Mutations in a minibinder against RuvC

The binder covers a surface of the target made of an exposed strand, the helix beside it and a nearby loop. The target is the crossover junction endodeoxyribonuclease RuvC from Betaproteobacteria, an enzyme that cuts Holliday junctions in DNA. The binder has 64 residues and lays its fourth strand along the target's strand.

Target sequence: MRILGIDPALRVSGFGVIEVQGQRLNYIASGTIETGGTEISVPQRLATLYAGIREVVDLYKPDAASMEQVFLNVNPRSTLLLGQARGAAIASLVSGGLPMVEFSALEVKKAIVGSGRASKSQVQEMVKRLLKLNKVAGTDASDALAVAICAAHHRELNERLQQFR

Starting binder sequence: SNAKDPEIRRRRFKHGPALVEVIAERVGEGWDIDLYFRDADGNLLFTIKIHQPDSVYDRVASLN

Here is the predicted structure of the unmutated complex.
Amino acid sequence: MRILGIDPALRVSGFGVIEVQGQRLNYIASGTIETGGTEISVPQRLATLYAGIREVVDLYKPDAASMEQVFLNVNPRSTLLLGQARGAAIASLVSGGLPMVEFSALEVKKAIVGSGRASKSQVQEMVKRLLKLNKVAGTDASDALAVAICAAHHRELNERLQQFR
Amino acid sequence: SNAKDPEIRRRRFKHGPALVEVIAERVGEGWDIDLYFRDADGNLLFTIKIHQPDSVYDRVASLN
Repeated sequence: MRILGIDPALRVSGFGVIEVQGQRLNYIASGTIETGGTEISVPQRLATLYAGIREVVDLYKPDAASMEQVFLNVNPRSTLLLGQARGAAIASLVSGGLPMVEFSALEVKKAIVGSGRASKSQVQEMVKRLLKLNKVAGTDASDALAVAICAAHHRELNERLQQFR
Repeated sequence: SNAKDPEIRRRRFKHGPALVEVIAERVGEGWDIDLYFRDADGNLLFTIKIHQPDSVYDRVASLN
């Protein structure tokens, strides 16, 4: 079972790809999708993000995708822009036929560190350990890997239900 | 150390309407891979930056 995690943003989105074999987690890849090297409009950045996610899906052929839920109420403009980026990412994933699951920040932290009060750096260090990485991945990639690992922990029940059917 | 062990590999190919340049650099026991997607005029559309282990590299090279 191969799981893609996405940490969407307008300019730089993170992705992480893991493979689940029984109770083992295998690191496949991680990185970023960057939507510009020049000034481009928000609509064009969204189209680029959509295309970049399609390419990552074609490269690694995951069986499912995952994303962190976002609840933002601080800055209306940044909230709208993040929502647009999330929408483009979700549309790209679903148009490729991927089942997609969202998790709260609390659920991700609990799955990775065992505590919803964990710091970002604690989550990043635990991602490194769980995937046996030589170094901590970049912030965006680590966040994407974290949500993929969270999804892996919840996939066991779903796999049982699919096998029953 | 062996200075020829760290390698940079370059590939170019057409992928739909885009021209893709792949630059892969060995880093430890894995690869840092940059994919530049350009239109027919050479303008950069987007970049995908990847880290992955040696055993996965060939999948990136099969992009078409």

All structures here are computer models, and every effect on binding is predicted from them rather than measured. Each mutant is made from the running best, initially the starting binder, and compared with it.

Mutant 1. Q: Q52L replaces Gln52 on the binder's fourth strand, which rests against target Ala29 and hydrogen-bonds to target Tyr60. Could you check whether this gives the target a stronger predicted partner than the running best? A: No, a far weaker one. The model cannot place this binder reliably, so there are no new contacts to read. Leucine is similar in size to glutamine but has no polar group, and losing the hydrogen bond probably contributes.

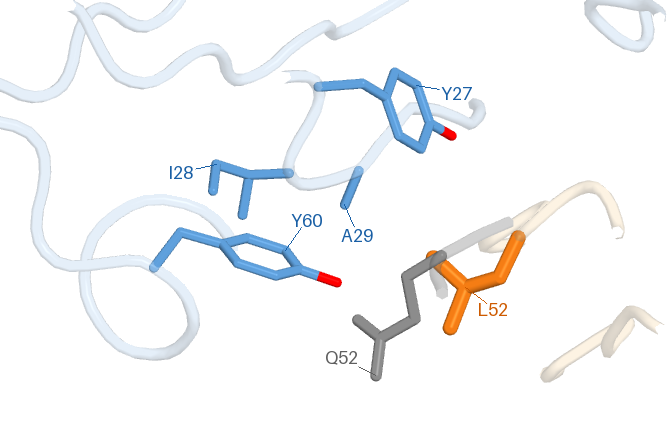
Q52L, with the old side chain in gray, the new one in orange, and target Tyr27, Ile28, Ala29 and Tyr60 in blue. Here and below, any dashes link polar atoms that lie close in one sampled model; a bond that most other predictions lack is treated as absent in the text.

Mutant 2. Q: Q52Y puts tyrosine in place of the same glutamine, which meets target Ala29 and Tyr60. Does it give better predicted affinity than the running best has? A: No, poorer affinity. The tyrosine keeps both contacts and reaches target Tyr27, while binder Glu29, Pro53 and Arg59 gain contacts too. However, binder Ile50 loses its packing against target Phe15 and Tyr60, and binder His51 its packing against target Tyr27. The bulky ring may unseat the strand, costing more than the additions repay.

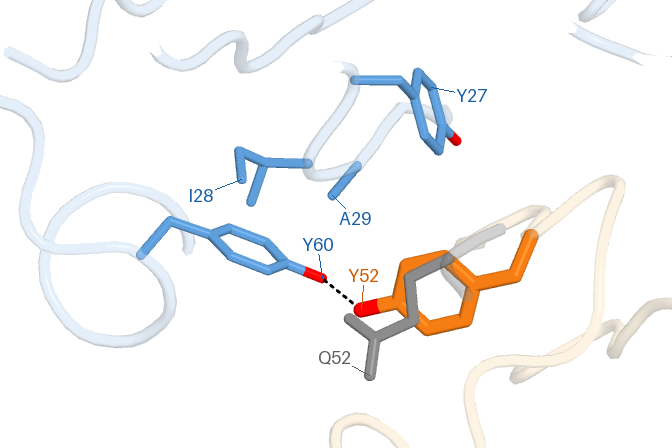
Q52Y beside target Tyr27, Ile28, Ala29 and Tyr60.

Mutant 3. Q: I48V shortens binder Ile48, a fourth-strand residue that nestles against target Phe15, Glu55 and Val56. Does it compromise predicted binding relative to the running best? A: Yes, severely. No dependable bound arrangement emerges. Valine is also hydrophobic and well suited to strands, but it is a carbon shorter, which suggests that this patch of the target needs a close fit.

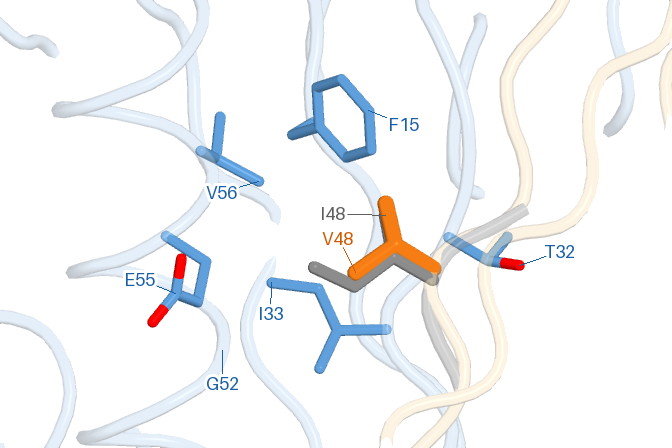
I48V among target Phe15, Thr32, Ile33, Gly52, Glu55 and Val56.

Mutant 4. Q: K49L changes the next binder residue, Lys49, whose backbone pairs with target Thr32 and whose side chain lies along target Glu34 in a salt bridge. Should I expect it to leave binding intact, or change it? A: Expect a change, much for the worse. The binder's position becomes uncertain in the model. Leucine could still make the backbone hydrogen bond, so the likelier loss is the positive charge facing the glutamate.

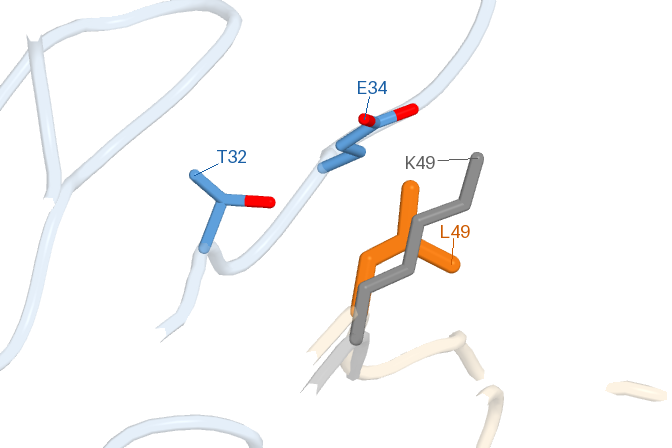
K49L with target Thr32 and Glu34.

Mutant 5. Q: K49V swaps the same lysine, the partner of target Thr32 and Glu34, for valine. Is predicted binding up, down or flat? A: Down, a long way. Again the model settles on no trustworthy complex. Valine favors strands more than leucine does, yet it offers no rescue, which supports the inference that this position needs lysine's charge and reach.

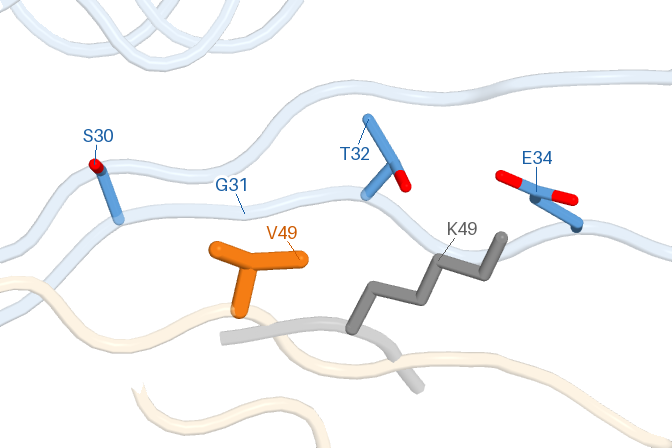
K49V next to target Ser30, Gly31, Thr32 and Glu34.

Mutant 6. Q: G30Y adds a ring at Gly30 on the binder's third strand, which has no lasting contact with the target. Does the target get a stronger predicted partner than the running best? A: Yes, a stronger partner, and it becomes the running best. Binder Tyr30 lies against target Tyr27 and against Asn134 in the target's loop. The gain probably comes from covering surface that glycine, with no side chain, cannot reach.

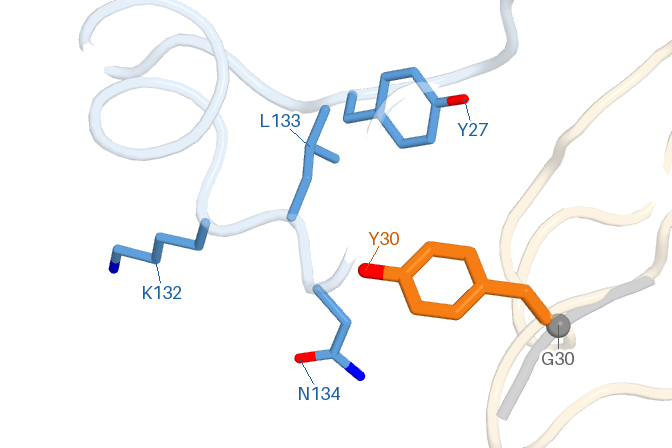
G30Y with target Tyr27, Lys132, Leu133 and Asn134.

Mutant 7. Q: T47Y replaces binder Thr47, which pairs with target Glu34 from the fourth strand, backbone to backbone. Does it give this binder better computed affinity than the running best has? A: No, much poorer affinity. The tyrosine keeps the backbone bond and leans on target Glu34, but binder Lys49 stops packing against that glutamate. The ring may be crowding the lysine, whose replacement is so costly in mutants 4 and 5.

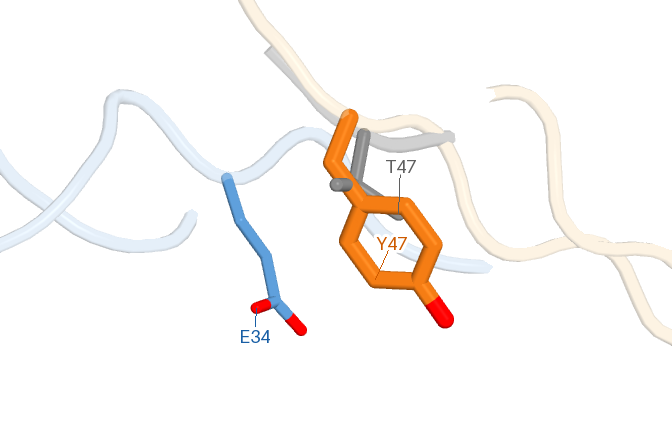
T47Y beside target Glu34.

Mutant 8. Q: H51Y alters binder His51, a fourth-strand residue that rests on target Tyr27 and hydrogen-bonds through its backbone to target Tyr27 and Ser30. Does it compromise modelled binding? A: No, it roughly matches the running best, which stays as it is. Tyrosine preserves these contacts and also touches target Lys135, to no evident benefit. Either ring seems to serve, perhaps because the hydrogen bonds here come from the backbone.

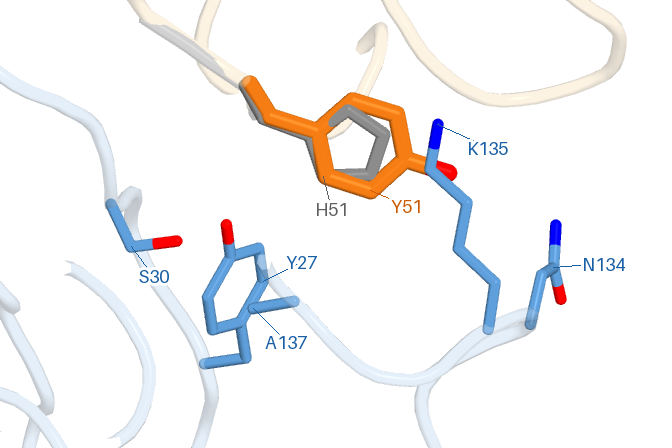
H51Y among target Tyr27, Ser30, Asn134, Lys135 and Ala137.

Mutant 9. Q: R59Y replaces Arg59 in the binder's helix, whose positive charge sits near that of target Lys61. Should I expect binding to stay intact or to change? A: Expect it to stay intact, and the mutation is not kept. Tyrosine removes the pairing of like charges and meets target Leu59. The repulsion may be mild to begin with, as it often is between flexible side chains in water.

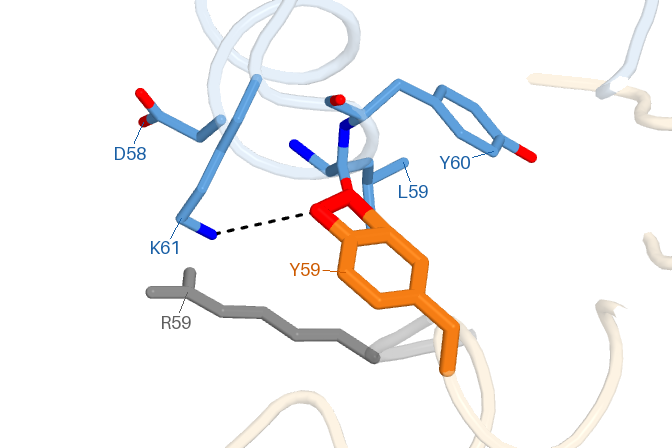
R59Y with target Asp58, Leu59, Tyr60 and Lys61.

Mutant 10. Q: I48W puts tryptophan where binder Ile48 meets target Phe15, Glu55 and Val56. Up, down or flat: where does predicted binding go? A: Sharply down. The model finds no convincing way to seat the binder. Tryptophan is probably too large for the space, and together with the valine result this suggests that shape matters here as well as hydrophobicity.

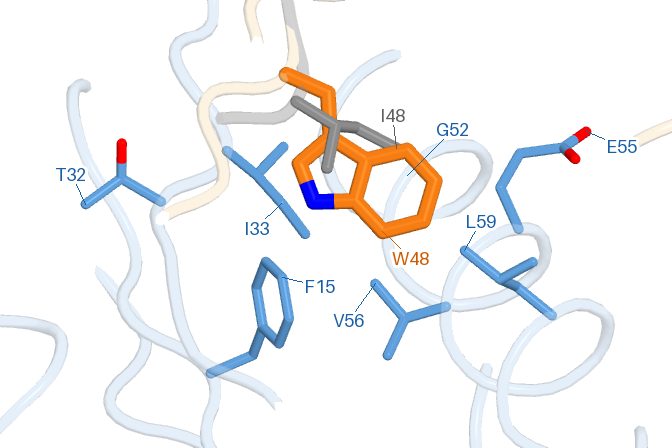
I48W among target Phe15, Ile33, Gly52, Glu55, Val56 and Leu59.

Mutant 11. Q: R59Q puts a neutral amide in place of binder Arg59, the neighbor of target Lys61. Could you check whether it makes a stronger predicted partner than the running best? A: No, an equivalent one, so arginine stays. The glutamine hydrogen-bonds to target Arg2. With charged, aromatic and neutral polar side chains all faring alike, this position appears tolerant.

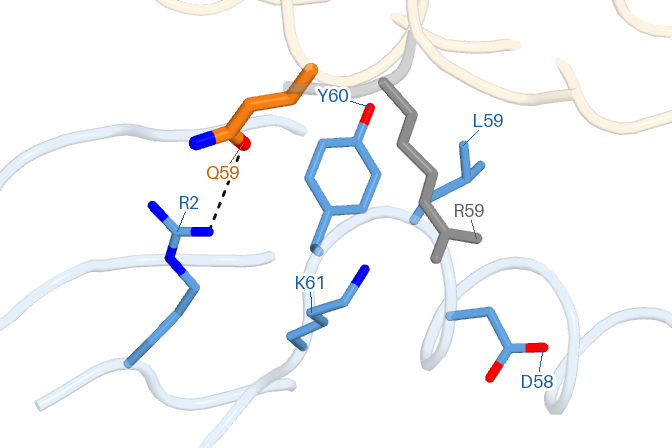
R59Q with target Arg2, Asp58, Leu59, Tyr60 and Lys61.

Mutant 12. Q: A18Y enlarges Ala18 on the binder's second strand, which makes no consistent contact with the target. Does it give better predicted affinity than the running best has? A: Yes, better affinity, and it is carried forward with G30Y. The tyrosine only grazes Ala51 and Glu55 on the target's helix. Such light contact does not explain the gain well, though tyrosine may also suit the binder's strand better than alanine does.

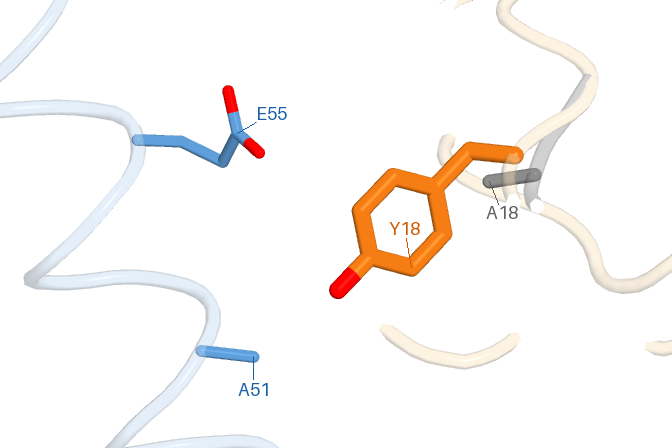
A18Y near target Ala51 and Glu55.

Mutant 13. Q: V56E brings a negative charge to the binder's helix at Val56, which sits against target Ile28. Does it compromise computed binding relative to the running best? A: No, it about matches it, and the running best is unchanged. Glutamate still touches target Ile28, presumably through the carbon part of its side chain. Binder Arg59 gains packing against target Tyr60 while binder Tyr30 loses it against target Asn134, and these shifts may cancel.

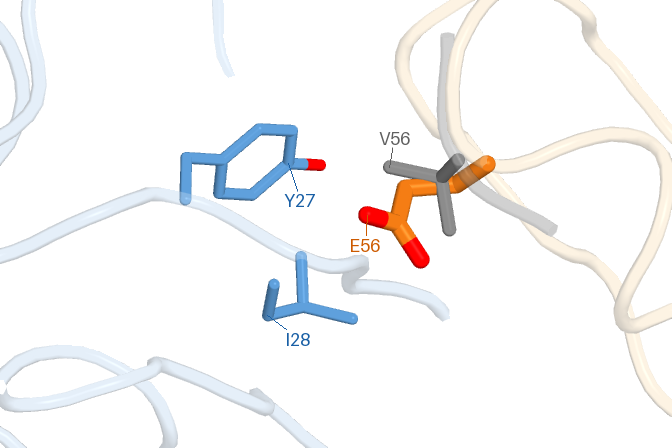
V56E beside target Tyr27 and Ile28.

Mutant 14. Q: H15R and V56E come together. Binder His15, on the first strand, hydrogen-bonds to target Glu55, and binder Val56 touches target Ile28. Should I expect the pair to leave binding intact, or change it? A: Expect a change for the better, and both join the running best. Binder Arg15 lies along target Glu55 and forms salt bridges with it and with target Asp58. Binder Glu56 keeps the contact with target Ile28, while binder Arg59 and Val60 now meet target Tyr60 and Leu59, respectively. Since V56E alone makes little difference, the gain probably comes from arginine reaching this acidic patch, although H15R is not tested alone.

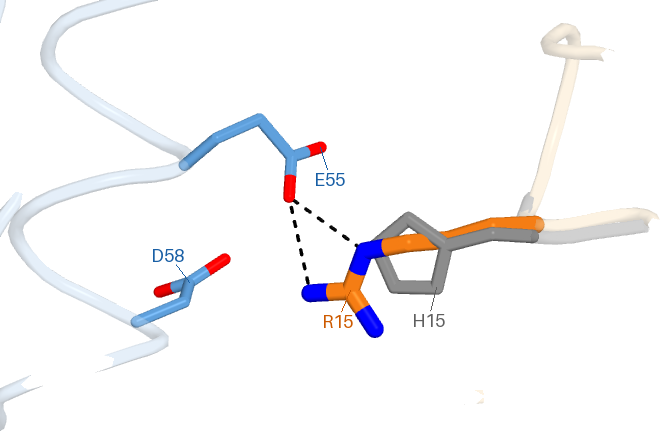
H15R with target Glu55 and Asp58.

Mutant 15. Q: Y18Q puts glutamine in place of binder Tyr18, which brushes target Ala51 and Glu55. Is modelled binding up, down or flat? A: Down, so tyrosine stays. Glutamine makes only a glancing contact with target Glu55. Tyrosine outdoes both alanine and glutamine here, which hints that the ring is useful, but these faint contacts do not show why.

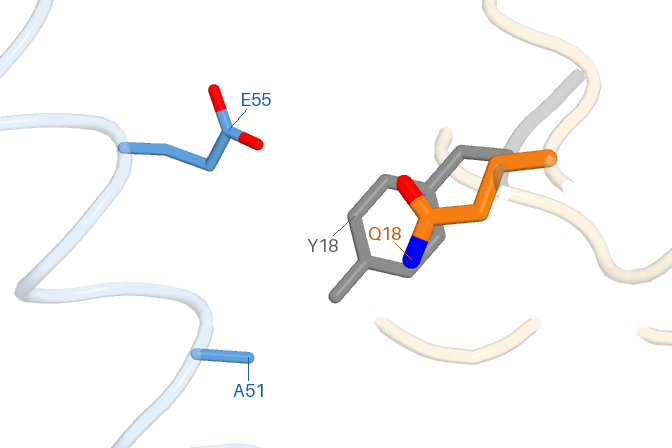
Y18Q near target Ala51 and Glu55.

Mutant 16. Q: P6G replaces Pro6 on the binder's first strand, which has no persistent contact with the target. Does it give the target a stronger predicted partner than the running best? A: Yes, a stronger partner, and the mutation is kept. Glycine makes no regular contact either, so the interface offers no explanation. One possibility is that removing proline's rigid ring lets the binder's strand settle more comfortably.

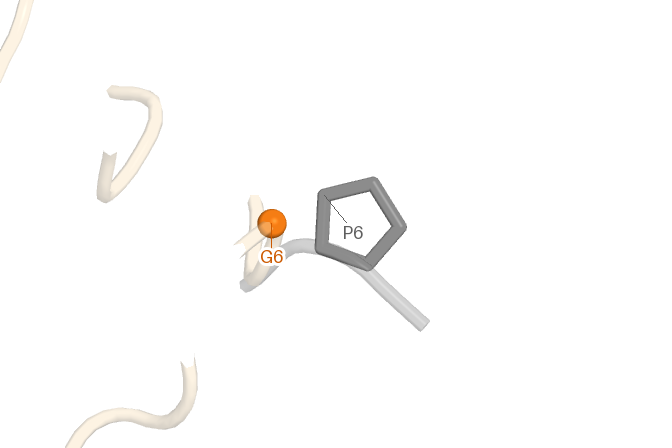
P6G, with no target residue close enough to be drawn.

The best design overall is mutant 16, which carries P6G, H15R, A18Y, G30Y and V56E. Its predicted binding is far better than that of the starting binder, and its interface is modelled with confidence.

Final binder sequence: SNAKDGEIRRRRFKRGPYLVEVIAERVGEYWDIDLYFRDADGNLLFTIKIHQPDSEYDRVASLN

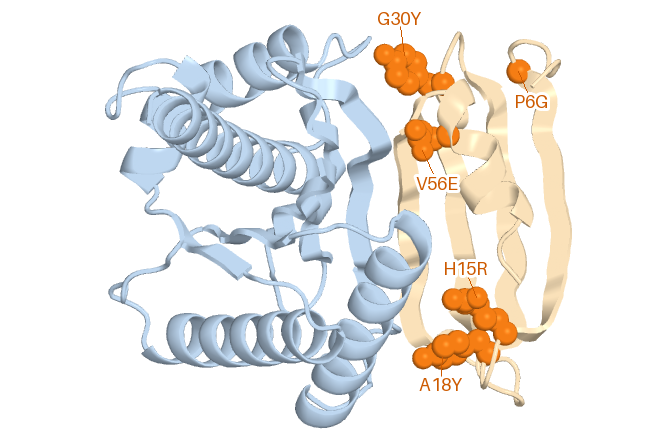
The whole final complex, with the target in pale blue, the binder in pale orange and the side chains that differ from the start as orange spheres.

What does this target want from a binder? The predictions favor a strand that pairs with the backbone of target Ser30, Thr32, Glu34 and Gly36 and carries closely fitted side chains. Binder position 48 does best with isoleucine against target Phe15 and Val56, position 49 with a positive lysine facing target Glu34, and position 52 with a slim, polar glutamine bonded to target Tyr60. Binder Phe46 and Ile50 add hydrophobic packing against the target's helix, though neither is varied here.

Around that strand, the predictions favor arginine at binder position 15, facing target Glu55 and Asp58, and tyrosine at position 30, against target Tyr27 and Asn134. They also favor tyrosine at binder position 18 and glycine at position 6, for less certain reasons. Binder positions 51, 56 and 59 tolerate the substitutions tried. In the binder, the predictions argue against shrinking or enlarging Ile48, trading Lys49 or Gln52 for a purely hydrophobic side chain, and putting a bulky ring at position 47 or 52, where new contacts come at the expense of existing ones.